# Designing a nanobody against a YraN family protein

The target was a YraN family protein from Coriobacteriia, possibly a single domain of it: MADDLKTGDRMARAAMTTEPMAKKIAERYLASRGYEILARDWRCGGESVDIVAKDGDVAVLVDVAAGGGELGGEFAEVEAAADRLVRAAELFCDRFDIERGACRIDCLRFRLRDRDHATIRHYIGAGGVEPAC

The starting nanobody, numbered sequentially along the chain rather than by an antibody scheme, was: QVQLVESGGGLVQSGDSLRLSCTASGRPVRFLWMGWYRQAPGKRRELVADIASDGNPNYADSVKGRFTISRDNTKDTVYLQMNSLKPEDTAVYYCNALDEEHLDLYWGKGTQVTVSS

Computed backbone of the complex, before any changes:
């Protein structure tokens, strides 16, 4: 009984929350929040970023992942993901002549609530980079 | 809580048309970014079309010119008109809604579309 439910949940999550699909939904989410999408799957110097967006005057490098666990474990995972993007943010700012304080790292995580429902968690400024101001 | 119910799937021949419907309850459709995704056997679920709350549509390249997404806010329903169907369009089609106010994402249970040659 419990094993069947867990198996069904894993299959439903895989069907609903694949990384390419999560990126498409993340773009819709960011657009609905007023962000301008600047690039998808941006790559430079061996680094890659799922979405580059603009929140007002701030460039935002966004890391997207689906299927996150409990919130506590998710915080640690988000911190690690943001740390990996610090070099990408440096390369992005250098390439486009952007002050580091005008660039931000965000993480978007989809948390499965049941088979047909997920919540979106948006971790703003996850990389420890202070925005300009 | 939003619930989504798809209808209109079926078995058709290549070149035929079908119209899928997705009716939302628990939240007026005018507040939802609605979309259609599909999943063929052995493949990942992929975007087919979506429509913003303001009515602006977006399509996957593989369906541009053949499929049209639309919304009827008075019936809380979103439609997918599928013309010139091909065997590769065979899939389970899932309705999807993004609730912008509550930051929630919902899926329907899907409706099967089968296109024979």

Every structure and effect described here comes from a computational prediction, and none was measured.

1. The nanobody mutations Leu105→Phe/Tyr106→Ile made the design less likely to bind, by the model. Both sit in the CDR3 loop. In the starting design, Leu105 lay against the target's Ile25, Phe110 and Ala118 and shared a backbone hydrogen bond with Ala118, while Tyr106 rested on target His117. The variant could not be placed on the target with confidence, so its contacts were unknown. Phenylalanine may have been too bulky for the leucine's site, or isoleucine a poor substitute for a flat ring beside histidine. The starting design remained the template, the design on which the next variant was built.

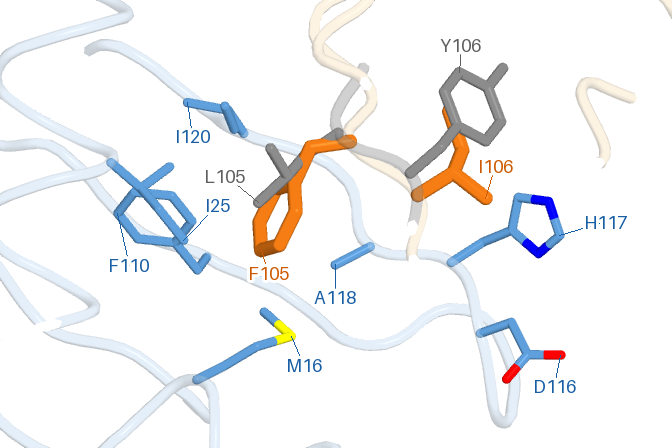
Leu105→Phe/Tyr106→Ile near target Ile25, Phe110, His117 and Ala118, with old side chains in gray, new ones in orange and target residues in blue. Only one of the repeated predictions is pictured each time, with dashes for its possible hydrogen bonds; the text counts only contacts that most of the models share.

2. With Asp50→Glu, in CDR2, the model rated the nanobody more likely to bind. Asp50 had packed against the target's Arg28 and formed a salt bridge with it, and Glu50 did both as well. The contacts alone therefore did not explain the gain. Glutamate carries the same negative charge on a side chain one carbon longer, which may have let it meet the arginine at a more comfortable angle. This variant became the template.

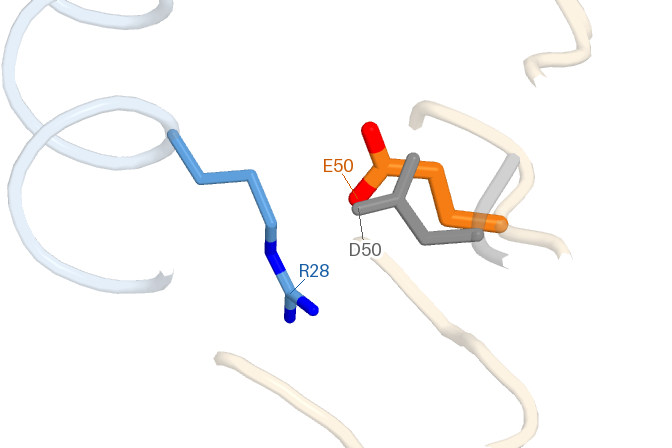
Asp50→Glu beside target Arg28.

3. Leu98→Ile/Leu105→Thr left the design far less likely to bind in the prediction. In the template, Leu98 of CDR3 touched the target's Tyr29, and Leu105 occupied the hydrophobic patch around target Ile25, Phe110 and Ala118. No reliable pose emerged for the variant. Both new residues branch right next to the backbone, which changes how they fit against a surface, and threonine is also shorter and more polar than leucine. Either mutation could have been responsible, and neither was kept.

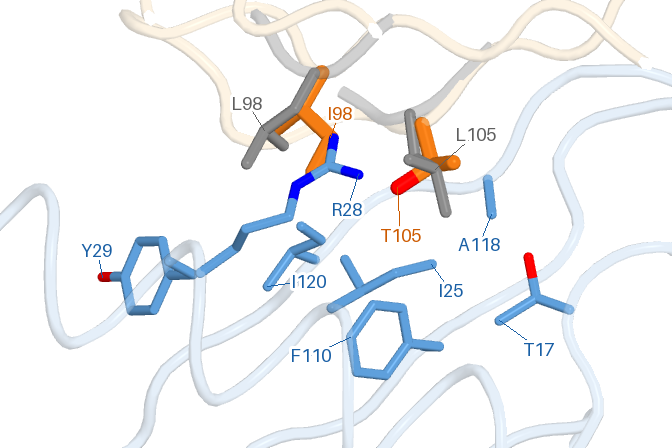
Leu98→Ile/Leu105→Thr laid onto the template's pose, with target Ile25, Tyr29, Phe110 and Ala118.

4. For Trp33→Met/Asn58→Tyr, the model's verdict was far more likely to bind. Trp33, in CDR1, had leaned on the target's Arg28 and Ser32 and made a hydrogen bond involving backbone with Arg28. Met33 kept only the packing on Arg28. In CDR2, Asn58 had made no lasting contact with the target, whereas Tyr58 reached that same arginine. Arginine has a greasy stem and a flat, charged tip, so a flexible methionine and an aromatic ring are plausible partners alongside the Glu50 salt bridge. The share owed to each mutation was unclear, and both went into the new template.

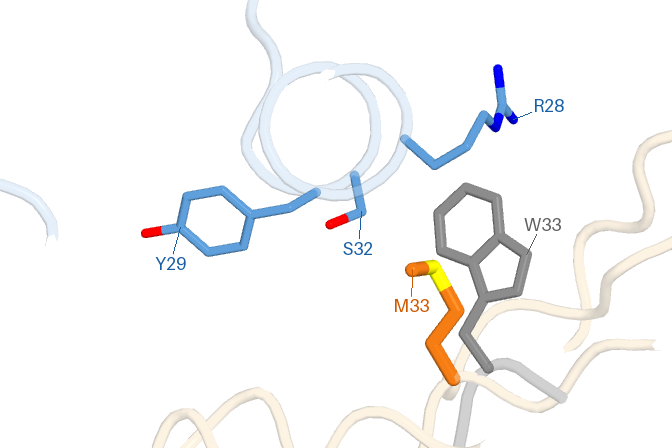
Trp33→Met with target Arg28, Tyr29 and Ser32.

5. Asp104→Leu/Tyr106→Ser, both in CDR3, came out far less likely to bind, according to the model. Asp104 had hydrogen-bonded to the target's His117. Leu104 lay against that histidine and target Arg113, but its side chain could not make the bond. Ser106 only grazed target Asp116 and His117, where tyrosine had offered a whole ring. The nanobody's Val2 gained a backbone hydrogen bond to His117, while its framework residues Arg45 and Tyr94 lost contact with target Met16. Weakening the hold on both sides of the histidine may have shifted the whole nanobody. The template was unchanged.

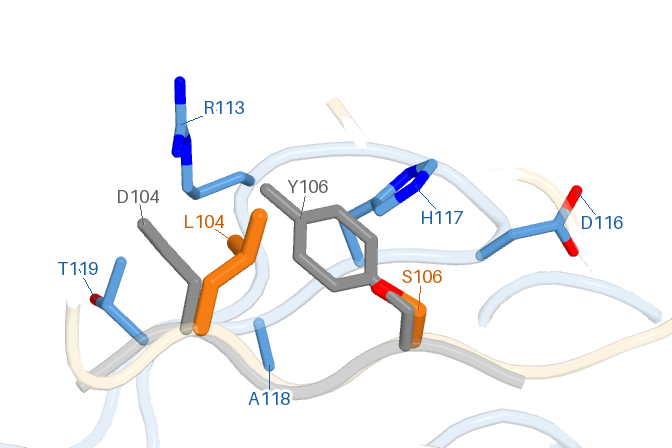
Asp104→Leu/Tyr106→Ser near target Arg113, Asp116 and His117.

6. On its own, Asp104→Asn also made the nanobody far less likely to bind, by the model. The template's Asp104 had its hydrogen bond to target His117, but the variant had no dependable pose in which to look for that bond. Asparagine is almost the same size as aspartate and can still form hydrogen bonds, yet it has no charge. So large an effect from so small a change suggested that the negative charge mattered here, perhaps because a carboxylate is a stronger acceptor for the histidine. Asp104 stayed in the template.

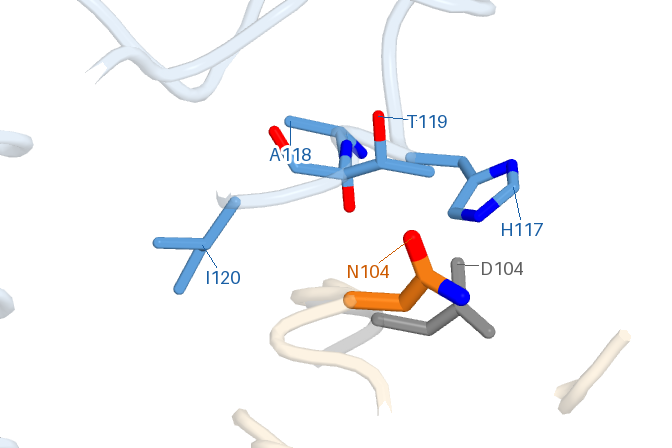
Asp104→Asn laid onto the template's pose, near target His117 and Thr119.

7. The model judged Asp54→Ser/Asp104→Glu more likely to bind than the template. Position 54, in CDR2, had no persistent contact with the target as either residue. Glu104 kept the hydrogen bond to target His117 and also reached target Thr119, both packing on it and hydrogen-bonding to it. These two residues lie on the same face of a target strand, and the longer acid could apparently span them. The nanobody's Leu47 also picked up a contact with target Lys24. The contacts pointed toward Glu104 as the source of the gain, though this variant could not separate the two mutations. Both were carried forward.

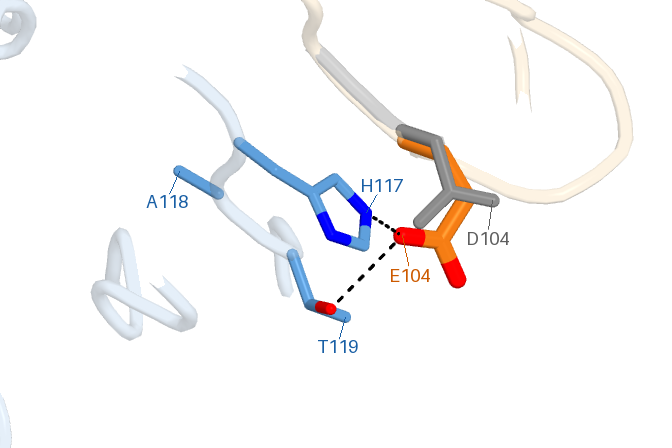
Asp104→Glu with target His117, Ala118 and Thr119.

8. Leu105→Thr/Tyr106→Val was predicted to be far less likely to bind. Locally, little seemed to change. Thr105 still touched the target's Ile25, Phe110 and Ala118 and kept the backbone hydrogen bond, losing only the leucine's contact with target Thr17, and Val106 still met target His117. Farther away, the nanobody's Gln1 and Val2 gained contacts with His117, while Leu47 came off target Lys24 and Arg28, and Tyr58 came off Arg28. The two smaller side chains may have let the nanobody tilt away from the helix that carries those residues. The variant was dropped.

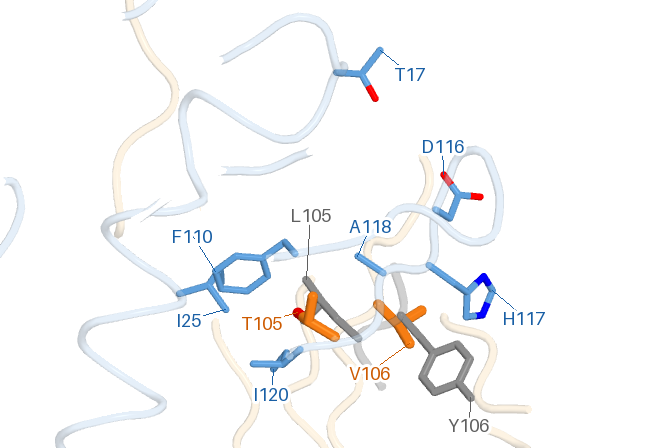
Leu105→Thr/Tyr106→Val among target Thr17, Ile25, Phe110, His117 and Ala118.

9. After Leu103→Ile/Tyr106→Glu, the design was far less likely to bind in the model's estimate. Leu103, in CDR3, had packed against the target's Tyr29 and Ile120 and was joined to Ile120 by a backbone hydrogen bond. The model could not settle on a pose for the variant. Isoleucine is as hydrophobic as leucine but differently shaped, and glutamate replaced the ring on target His117 with a negative charge not far from target Asp116. Either might have disturbed the loop's fit, and the template stood.

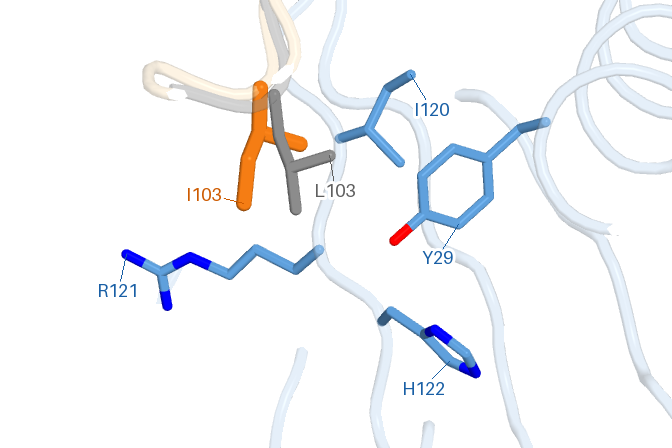
Leu103→Ile laid onto the template's pose, near target Tyr29 and Ile120.

10. Glu104→Leu/Leu105→Ile likewise yielded a design that the model found far less likely to bind. The variant gave no trustworthy pose. Leucine at 104 could not supply the glutamate's side-chain hydrogen bonds to target His117 and Thr119, and the result fitted the earlier sign that this position needed an acid. Isoleucine at 105 may also have sat poorly against target Ile25 and Phe110, but its effect could not be read separately. Neither mutation was retained.

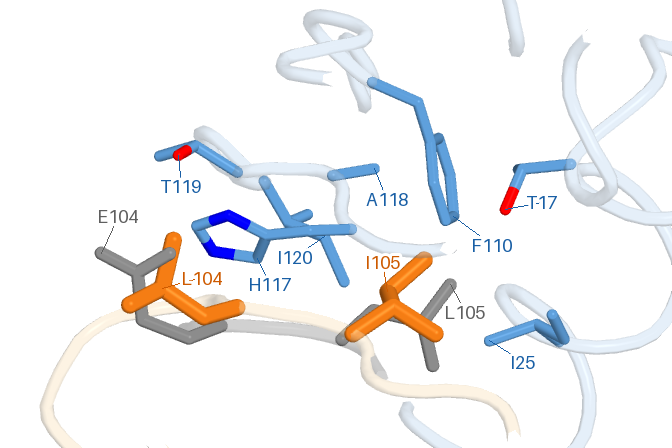
Glu104→Leu/Leu105→Ile laid onto the template's pose, with target Ile25, Phe110, His117 and Thr119.

11. The reversal Glu104→Asp made the nanobody less likely to bind, by the model. Asp104 held on to the hydrogen bond with target His117 but lost both the bond and the packing with target Thr119. With Ser54 still in place, this variant isolated position 104 and showed that glutamate itself contributed to the earlier gain. The two acids have the same charge, so the likely difference was reach. The template kept Glu104.

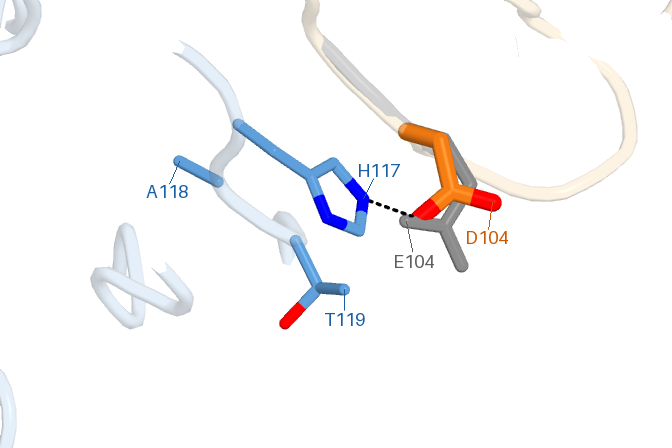
Glu104→Asp beside target His117 and Thr119.

12. The prediction for Leu103→Val/Tyr106→Ala was far less likely to bind. Both mutations trimmed side chains that had touched the target, Leu103 at Tyr29 and Ile120, and Tyr106 at His117. The variant's placement was too uncertain to give contacts. Valine may have fallen short of the leucine's hydrophobic partners, and alanine leaves only a methyl group to cover the histidine. The pair was discarded.

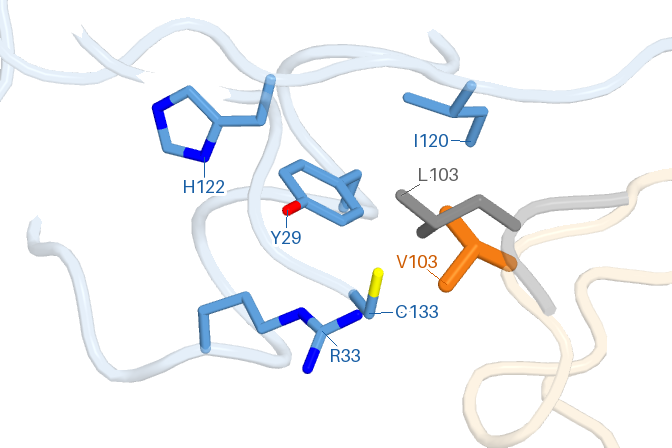
Leu103→Val near target Tyr29, Ile120 and His122.

13. Leu105→Phe/Tyr106→Trp was rated far less likely to bind by the model. Here both side chains grew, and again no convincing pose was found. Leu105 had been surrounded by the target's Thr17, Ile25, Phe110 and Ala118, and a rigid ring in that space might have forced apart the backbone hydrogen bond with Ala118. That would fit both variants containing Phe105, although tryptophan could also have crowded target His117. The template carried on as before.

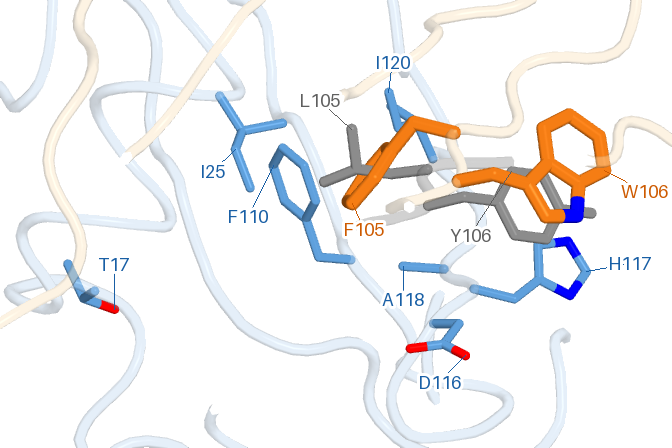
Leu105→Phe/Tyr106→Trp with target Thr17, Ile25, Phe110, His117 and Ala118.

14. With Tyr58→Ile/Tyr106→Leu, the nanobody became less likely to bind in the prediction. Ile58 made no stable contact with the target, so the tyrosine's packing on Arg28 was gone, while Leu106 still lay on target His117. The nanobody's Leu47 also lost target Lys24 and Arg28, and Glu104 lost its hydrogen bond to target Thr119. Swapping two flat rings for branched aliphatic side chains seemed to loosen both the helix and strand sides of the interface, though the blame could not be divided. Both tyrosines stayed.

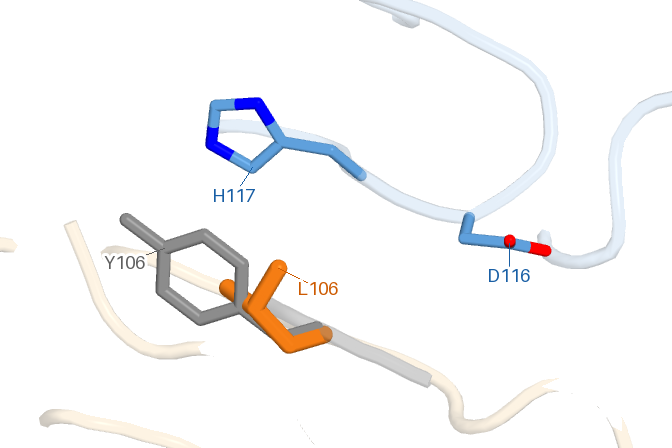
Tyr106→Leu beside target Asp116 and His117.

15. Tyr58→Phe left the design about as likely to bind as the template, by the model. Phe58 packed on target Arg28 just as tyrosine had, and the only contact lost was between the nanobody's Leu47 and target Lys24. Since the mutation removed just the hydroxyl group, the ring was probably the useful part of this residue. With nothing gained, the template kept Tyr58.

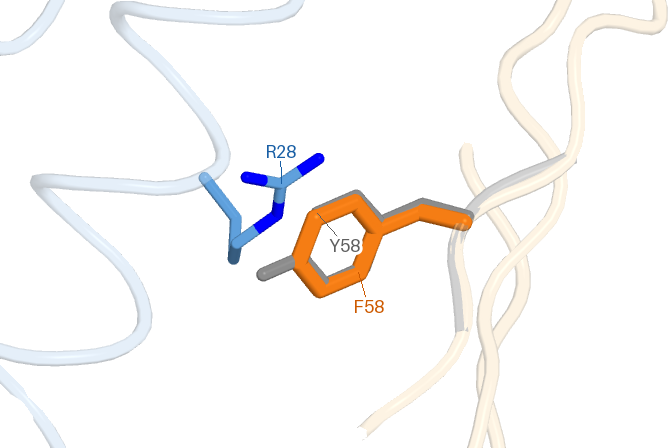
Tyr58→Phe against target Arg28.

The best design overall was the seventh variant, which carried Trp33→Met/Asp50→Glu/Asp54→Ser/Asn58→Tyr/Asp104→Glu. The model placed it confidently on the target and rated it far more likely to bind than the starting nanobody.

Its sequence was: QVQLVESGGGLVQSGDSLRLSCTASGRPVRFLMMGWYRQAPGKRRELVAEIASSGNPYYADSVKGRFTISRDNTKDTVYLQMNSLKPEDTAVYYCNALDEEHLELYWGKGTQVTVSS

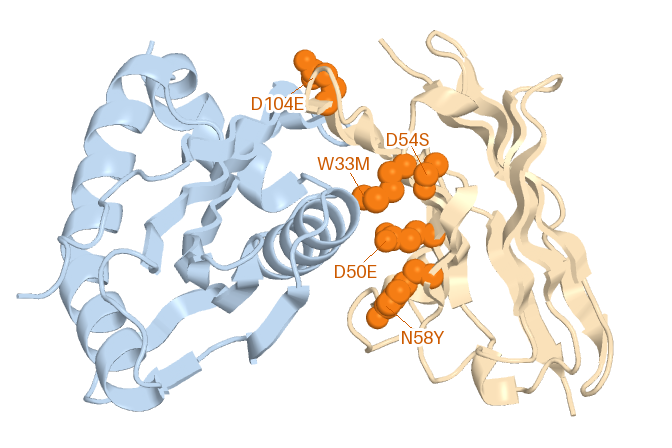
The whole final complex, with the target in pale blue, the nanobody in pale orange and the side chains that differ from the start as orange spheres.

For this target, the predictions favored a binder that grips both a helix and a neighboring strand. On the helix, target Arg28 was the focus. It was best served by a long acid, the nanobody's Glu50, with Met33, Leu47 and an aromatic ring at 58 packed around it. Tyrosine and phenylalanine did equally well there. Nearby, the nanobody's Leu98 lay on target Tyr29 and Glu100 hydrogen-bonded to target Ser32. Framework residues Tyr37, Arg45, Tyr94 and Trp107, none of which was varied, covered the target's Met16 and Met21.

Along the strand, the favored arrangement had the nanobody's Leu103, Leu105 and Trp107 making backbone hydrogen bonds to target Ile120, Ala118 and Asp116, with their side chains on hydrophobic surface that included target Ile25, Tyr29 and Phe110. Between them, position 104 called for an acid, preferably a glutamate long enough to reach both target His117 and Thr119, and Tyr106 rested on the histidine. The clearest thing to avoid was removing the charge at 104. Every variant that replaced Leu103, Leu105 or Tyr106 also fared worse, whether the new residue was smaller, larger or differently branched. Those three were only ever changed in pairs with other mutations, so the predictions favored keeping them all without showing which mattered most.